# Side-chain swaps in a minibinder against Trypanosoma acylphosphatase

The target is acylphosphatase from Trypanosoma.

Target sequence: MPQTVDQVASSAQNNEGMIVRCHVFVRGRVQGVFFRKHTQKAAEEFGVRGWVRNLPDGRVELMAEGPKQQVANLVKWCNEGSPKSRVEGVDSTTEAEGIEYSFDTFEILR

Starting binder sequence: SMTEEEQQEQRVEDLENLLLRMEDAEREGRGMSGGARRELARRIRQARRDLAAAERRLARIKLRRKLFGAPQ

In silico complex, binder last:
């Protein structure tokens, strides 16, 4: 039976479809290697909204908002990174759970 | 090997990162001589012009590909 809106809402009550927002910092050789472009592509594939930007200290910073599992998938992807990157660490913090969306898309901030 | 589009995307990325670091250095420039500060400002302005030009070139490459199916 295909999942209805009510069944999706029930899944959210079981914490699988709940919308969360995570703030993430990525360390390593992550600038100049198309990390932001690949992050945007991955986020769009997972249905995650938010933004990504380079920081002056060499890190990449992102905000990820979406269903809990899909945000976790994006954070897991950040540990692999873009093909030419070398990720040395990912620091993530869940800022909110059970929220309404704040973002419409996933954008690269400059 | 990288395509023309990929090469131009890399140039845009490099210029963005260069600007980010130079603008940070300008904000944190305690003890910088007046001459050094003026030279940094000139380099920032030049990099901004270079970035704008690179972005325009990338846009043209992408438009050509969309209209004519540019070589891969």
């Amino acid at each position: 039976m295909p999942q209805t809106v009510d069944q999706v809402a029930s899944s959210a009550q079981n914490n699988e479809g709940m919308i969360v927002r995570c703030h993430v910092f990525v360390r390593g050789r992550v600038q100049g290697v198309f990390f932001r472009k690949h992050t945007q592509k991955a986020a769009e594939e997972f249905g995650v909204r938010g933004w990504v930007r380079n920081l002056p200290d060499g890190r990449v910073e992102l905000m990820a908002e979406g269903p809990k599992q899909q945000v976790a998938n994006l954070v897991k992807w950040c540990n692999e990174g873009s093909p030419k990157s070398r990720v040395e660490g990912v620091d993530s913090t869940t800022e909110a759970e059970g929220i309404e969306y704040s973002f419409d898309t996933f954008e690269i901030l400059r | 090997s990288m395509t023309e589009e990929e090469q131009q995307e890399q140039r845009v990325e490099d210029l963005e990162n260069l600007l980010l670091r130079m603008e940070d250095a300008e904000r944190e420039g305690r003890g910088m001589s007046g001459g050094a500060r003026r030279e940094l400002a000139r380099r920032i302005r030049q990099a901004r012009r270079d970035l704008a030009a690179a972005e325009r070139r990338l846009a043209r490459i992408k438009l050509r590909r969309k209209l004519f199916g540019a070589p891969q």

Every structure and outcome here comes from a computational prediction, and none has been measured in a lab.

## 1. Gln8→Ile, Asn17→Asp and Gly34→Ala

What happens when the binder takes Gln8→Ile and Asn17→Asp in helix 1, plus Gly34→Ala in helix 2?

Prediction: The variant comes out behind, with no reliable placement on the target. Of the three original residues, only Asn17 makes a steady contact, a hydrogen bond to target Asn54. A charged aspartate may suit that partner less well, but the swaps cannot be judged separately. The starting design remains the template, the best design so far, on which each variant is built.

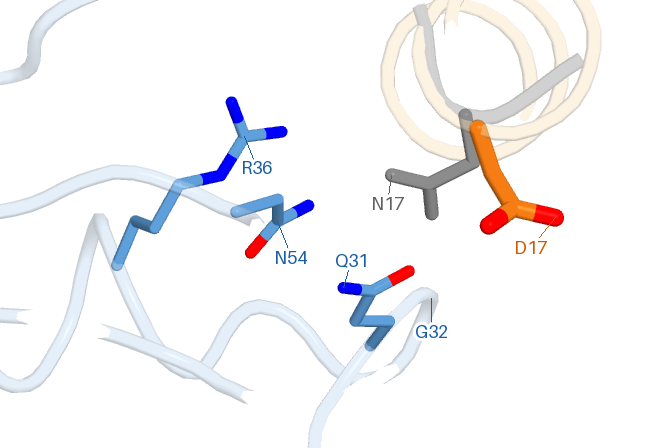
Asn17→Asp overlaid on the template's pose, with the old side chain gray, the new one orange, and target Gln31, Gly32, Arg36 and Asn54 blue. In every panel, a dashed line is a polar contact in that particular model; the description keeps to bonds found in a majority of the models.

## 2. Asp24→His

What does Asp24→His do, farther along helix 1?

Prediction: Computed affinity increases. Both side chains rest against target Pro56, and a largely neutral ring may suit proline better than a carboxylate does. Binder Lys62 also comes near target Lys37, a pairing of like charges that is unlikely to explain the gain. His24 joins the template.

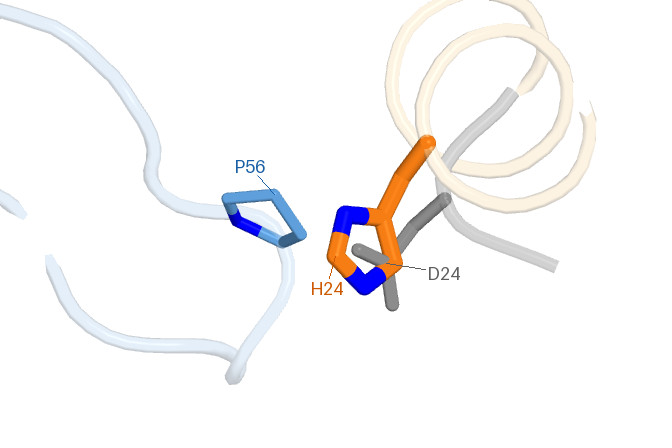
Asp24→His beside target Pro56.

## 3. Glu16→Asp, Asn17→Met and Leu51→Pro

How do Glu16→Asp and Asn17→Met in helix 1 fare alongside Leu51→Pro in helix 2?

Prediction: The set is expected to hurt and is dropped. Glu16 pairs with target Arg36 and lies against Arg110, while Asp16 forms salt bridges with both. Met17 trades the hydrogen bond to target Asn54 for packing against Gln31, and Pro51 loses leucine's faint touch on Arg110. Proline may disturb its helix, though no single cause is isolated.

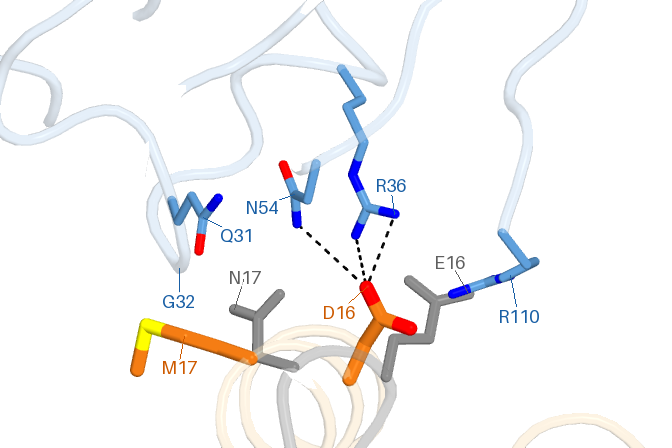
Glu16→Asp and Asn17→Met among target Gln31, Arg36, Asn54 and Arg110.

## 4. Glu13→Arg

What follows from reversing a charge in helix 1 with Glu13→Arg?

Prediction: Binding is predicted to weaken greatly. Glu13 hydrogen-bonds to the backbone of the target loop at Gly32, Val33 and Phe34, and forms a salt bridge with Arg36. Arginine's side chain cannot accept such bonds and would probably repel Arg36. No dependable complex emerges, and Glu13 stays.

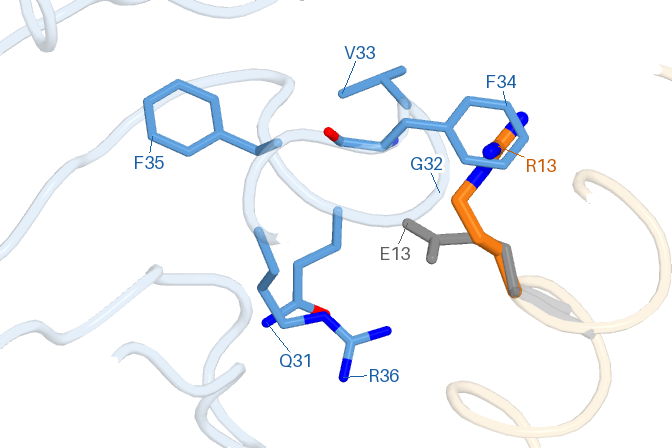
Glu13→Arg overlaid on the template's pose, near target Gly32, Val33, Phe34 and Arg36.

## 5. Glu9→Val

How does the binder respond to Glu9→Val, one helical turn earlier?

Prediction: The swap is predicted to be strongly deleterious. Glu9 lies against target Phe34 and makes a salt bridge with Lys37. Short, uncharged valine cannot form that bridge, which may be why the binder's position becomes uncertain. The template keeps Glu9.

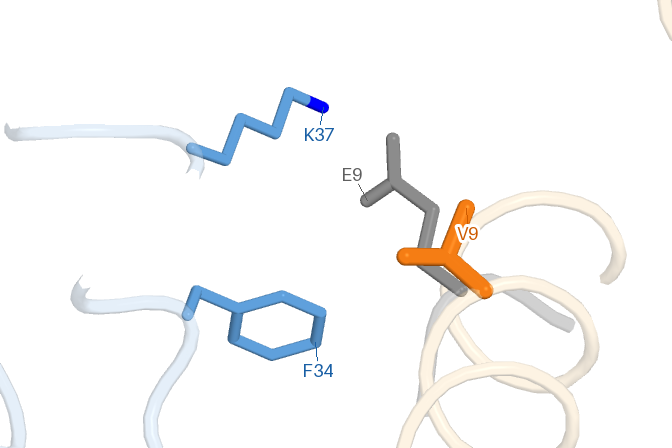
Glu9→Val with target Phe34 and Lys37.

## 6. Leu20→Glu

What if Leu20→Glu adds a charge to helix 1?

Prediction: Expected affinity decreases sharply, so Leu20 is retained. Leucine nestles against target Asn54, Leu55 and Pro56, whereas the variant cannot be placed with confidence. Pressing a carboxylate onto this uncharged patch probably costs it water without supplying a compensating partner.

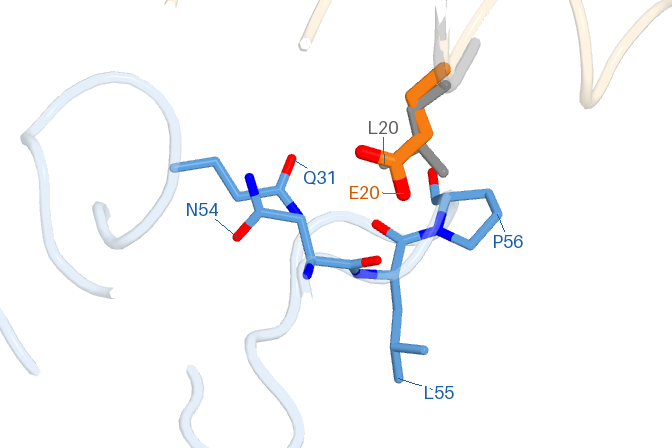
Leu20→Glu overlaid on the template's pose, facing target Asn54, Leu55 and Pro56.

## 7. Glu13→Tyr

Where does an aromatic ring, Glu13→Tyr, leave the design?

Prediction: It comes out far behind, without a trustworthy binding arrangement. Tyrosine lacks the charge that pairs with target Arg36 and is probably too bulky for glutamate's place against the Gly32–Phe34 backbone. Glu13 stays again.

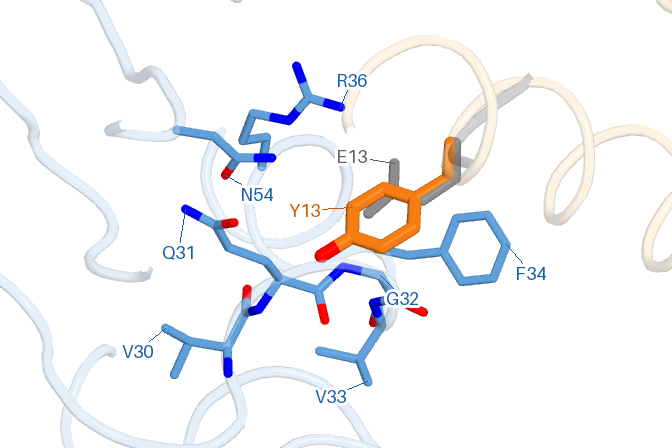
Glu13→Tyr overlaid on the template's pose, by target Gly32, Val33, Phe34 and Arg36.

## 8. Leu20→Met

What comes of exchanging one hydrophobic side chain for another in Leu20→Met?

Prediction: This is predicted to weaken binding, though less than glutamate does. The packing against target Asn54, Leu55 and Pro56 gives way to an uncertain placement. The patch may favor leucine's branched shape as well as its nonpolar character, and the template is unchanged.

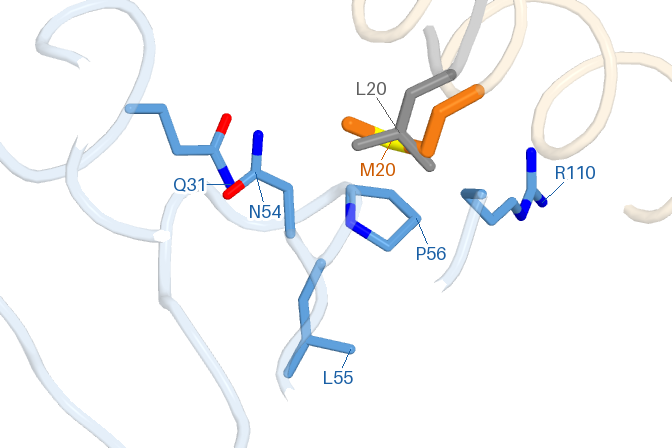
Leu20→Met with target Asn54, Leu55 and Pro56.

## 9. Gln7→Lys, Asn17→Gln and Gly35→Ala

What is the joint effect of Gln7→Lys and Asn17→Gln in helix 1 and Gly35→Ala in helix 2?

Prediction: The trio is predicted to be beneficial, and all three enter the template. The longer Gln17 leans on target Gln31 instead of hydrogen-bonding to Asn54, and binder Glu16 gains a salt bridge with target Arg110. Positions 7 and 35 have no lasting target contact before or after, although alanine might steady its helix. No one swap can take the credit.

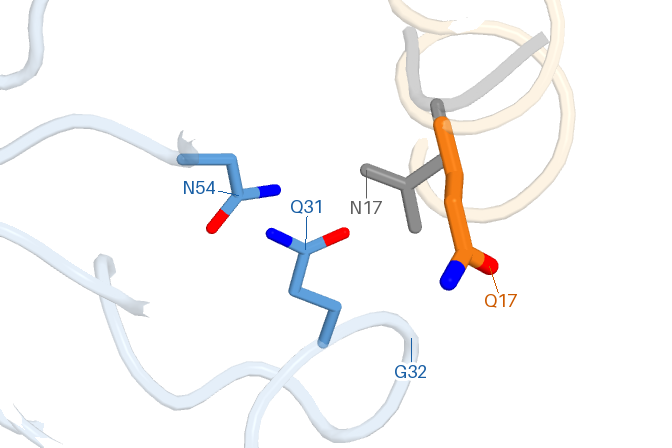
Asn17→Gln near target Gln31, Gly32 and Asn54.

## 10. Glu9→Phe, Gln10→Leu and His24→Trp

How does a more hydrophobic helix 1 perform, with Glu9→Phe, Gln10→Leu and His24→Trp?

Prediction: Modelled affinity decreases steeply, and the variant is set aside with its placement unresolved. The new side chains cannot reproduce Glu9's salt bridge to target Lys37 or Gln10's hydrogen bond to the Gly32 backbone. Tryptophan might also crowd target Pro56, where His24 rests. Any of these could contribute.

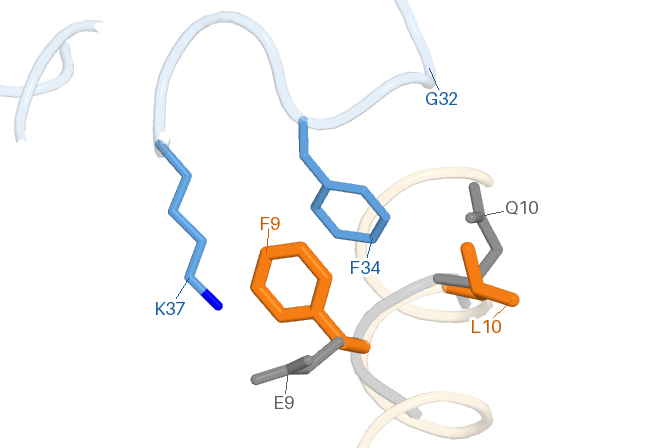
Glu9→Phe and Gln10→Leu overlaid on the template's pose, with target Gly32, Phe34 and Lys37.

## 11. Glu13→Asp, His24→Glu and Lys66→Arg

What about Glu13→Asp and His24→Glu, together with Lys66→Arg in helix 2?

Prediction: They are expected to hurt considerably, and none is kept. The complex is too uncertain to read new contacts from. Aspartate may be too short to reach both the target's Gly32–Phe34 backbone and Arg36, while Glu24 returns an acid to the position facing Pro56. Binder Lys66 has no steady target contact to lose, but the three effects remain entangled.

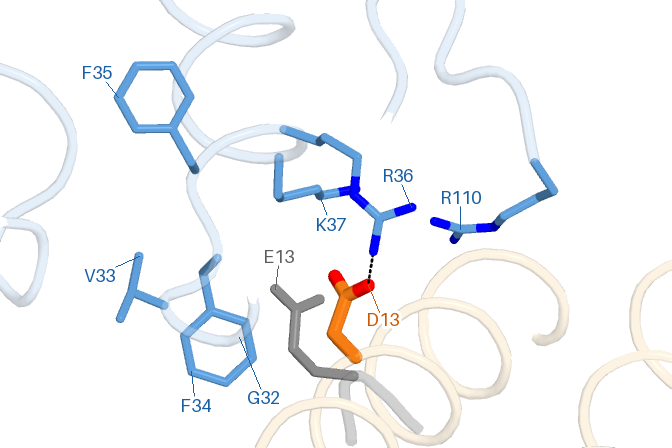
Glu13→Asp with target Gly32, Val33, Phe34 and Arg36.

## 12. Glu16→Gly

What happens when Glu16→Gly removes a side chain from helix 1?

Prediction: Binding is expected to weaken markedly, and no convincing pose is found. Glycine can replace neither the salt bridges to target Arg36 and Arg110 nor the packing against Arg110, and it may loosen the helix too. Glu16 remains.

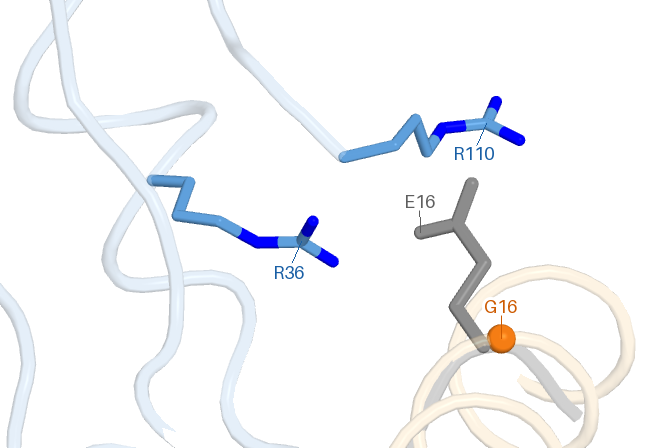
Glu16→Gly overlaid on the template's pose, beside target Arg36 and Arg110.

## 13. His24→Ile

How does a branched aliphatic group compare with a ring in His24→Ile?

Prediction: Isoleucine comes out far behind, so His24 is kept. Histidine sits against target Pro56, but the variant has no well-defined position. Hydrophobicity alone seems insufficient here, and histidine's flat shape or polarity may matter.

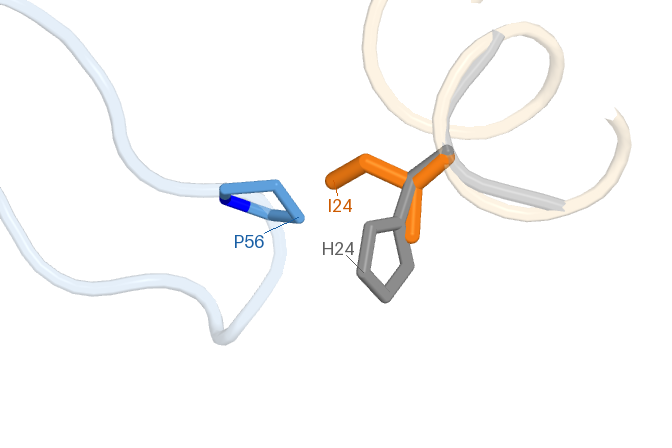
His24→Ile overlaid on the template's pose, next to target Pro56.

## 14. Gln10→Tyr, Glu16→Phe and Leu51→Asp

What results from combining Gln10→Tyr, Glu16→Phe and Leu51→Asp across the two helices?

Prediction: The combination is predicted to be highly deleterious and is discarded. In the template, Gln10 engages target Gly32 and Phe34, Glu16 pairs with Arg36 and Arg110, and Leu51 grazes Arg110. The variant yields no credible interface. The aromatic rings may fail to replace the polar contacts, though Asp51 could share the blame.

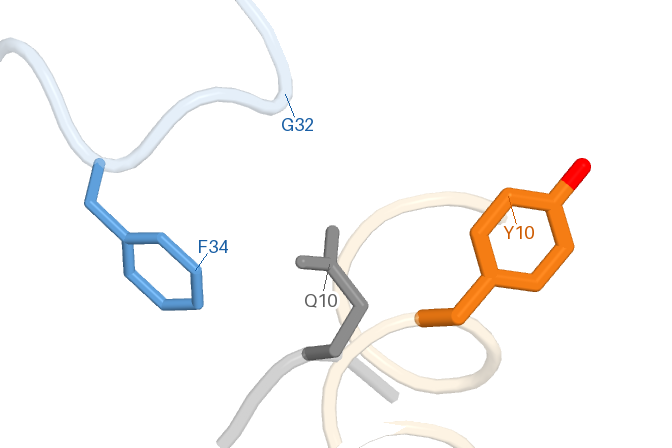
Gln10→Tyr overlaid on the template's pose, with target Gly32 and Phe34.

## 15. Leu51→Val

What does shortening a helix 2 side chain, Leu51→Val, do on its own?

Prediction: Computed affinity decreases greatly, and confidence in the pose is lost. Leu51 only brushes target Arg110, so its contacts do not explain so large an effect. Valine might support the helix or the binder's own packing less well. Leucine stays.

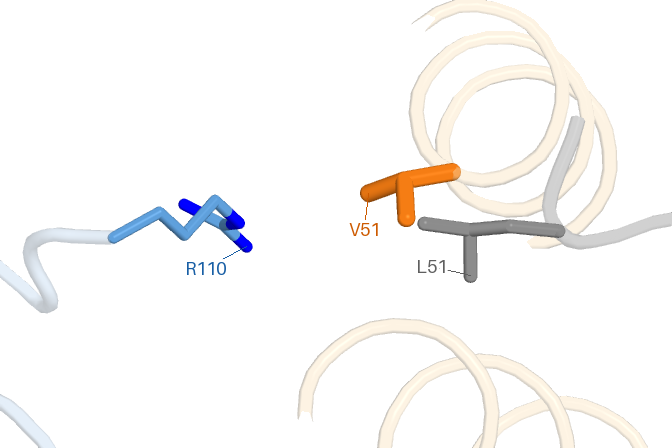
Leu51→Val near target Arg110.

## 16. Leu51→Tyr

And what does enlarging it with Leu51→Tyr do?

Prediction: The variant comes out behind, by less than valine, and is not adopted. Tyr51 loses the light touch on target Arg110, and binder Glu13 loses its hydrogen bonds to the backbone of target Gly32 and Val33. This suggests that a change in helix 2 can alter how helix 1 sits.

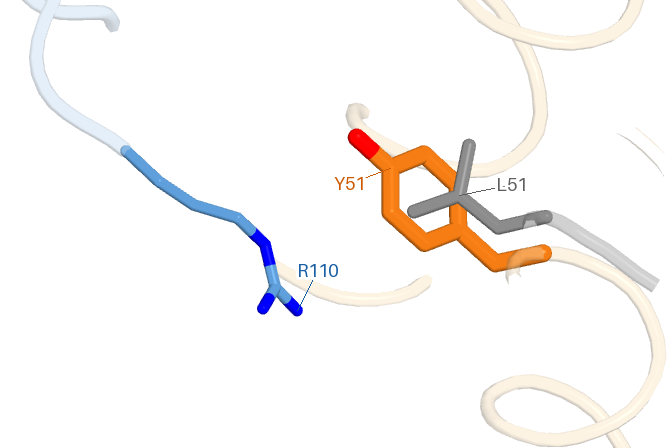
Leu51→Tyr near target Arg110.

## 17. Gln17→Ile

How does replacing an amide with a hydrocarbon, Gln17→Ile, play out in helix 1?

Prediction: The swap is predicted to strengthen binding, and Ile17 enters the template. Like glutamine, isoleucine lies against target Gln31, and binder Arg21 now gains a hydrogen bond to that same residue. A compact, less flexible side chain may fit Gln31 while leaving room for Arg21.

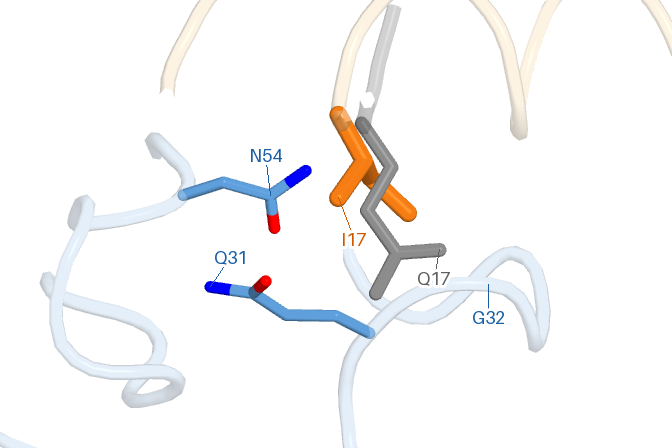
Gln17→Ile with target Gln31, Gly32 and Asn54.

## 18. Ile17→Asn, Ala35→Gly and Ala70→Pro

What if Ile17→Asn and Ala35→Gly restore two starting residues, while Ala70→Pro alters the binder's tail?

Prediction: The set is expected to hurt badly, so the template stands. Asn17 recovers the hydrogen bond to target Asn54 but gives up the packing against Gln31. Positions 35 and 70 make no steady target contact in either form. The result fits a preference for packing at position 17, though backbone effects from the other swaps cannot be excluded.

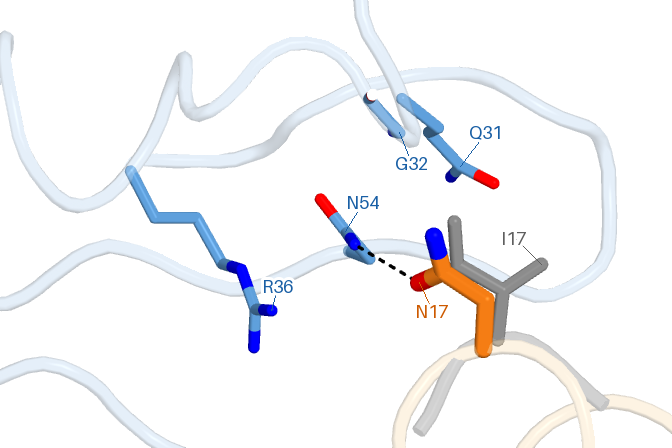
Ile17→Asn among target Gln31, Gly32, Arg36 and Asn54.

## 19. Ile17→Phe

How does a larger hydrophobic group fare in Ile17→Phe?

Prediction: Modelled affinity decreases sharply, and Ile17 is retained. Phe17 presses against target Gly32 as well as Gln31, but two hydrogen bonds disappear: binder Gln10 to the Gly32 backbone, and binder Arg21 to Gln31. The ring probably crowds the loop and displaces these polar contacts.

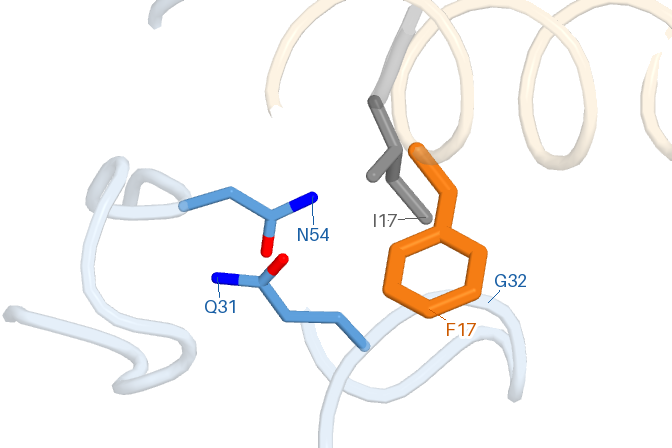
Ile17→Phe with target Gln31, Gly32 and Asn54.

## The resulting design

The best design overall is variant 17, which comes out far ahead of the start in the prediction and has a confidently modelled interface. Relative to the start, it carries Gln7→Lys, Asn17→Ile, Asp24→His and Gly35→Ala.

Final binder sequence: SMTEEEKQEQRVEDLEILLLRMEHAEREGRGMSGAARRELARRIRQARRDLAAAERRLARIKLRRKLFGAPQ

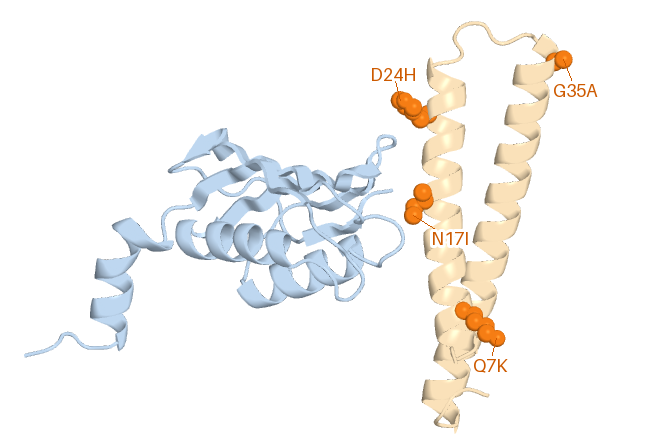
The whole final complex, with the target pale blue, the binder pale orange and side chains that differ from the start as orange spheres.

## What does this target want from a binder?

The predictions favor a single helical face with a polar, acidic end. Binder Glu13 joins the target's Gly32–Phe34 backbone and Arg36, Glu9 meets Phe34 and Lys37, and Glu16 also pairs with Arg36. Gln10 adds a hydrogen bond to target Gly32 and packing against Phe34, although it is never swapped alone.

Farther along, the predictions favor side chains of particular shapes: compact Ile17 against target Gln31, branched Leu20 across Asn54, Leu55 and Pro56, and the His24 ring on Pro56. Binder Arg21, which is never varied, hydrogen-bonds to Gln31. In helix 2, leucine is preferred at position 51 despite its marginal contact.

They argue against removing the charge at positions 9, 13 or 16, and against phenylalanine at 17, glutamate or methionine at 20, isoleucine at 24, and valine or tyrosine at 51. Added hydrophobicity is expected to help only where it fits without disturbing the neighboring hydrogen bonds and salt bridges.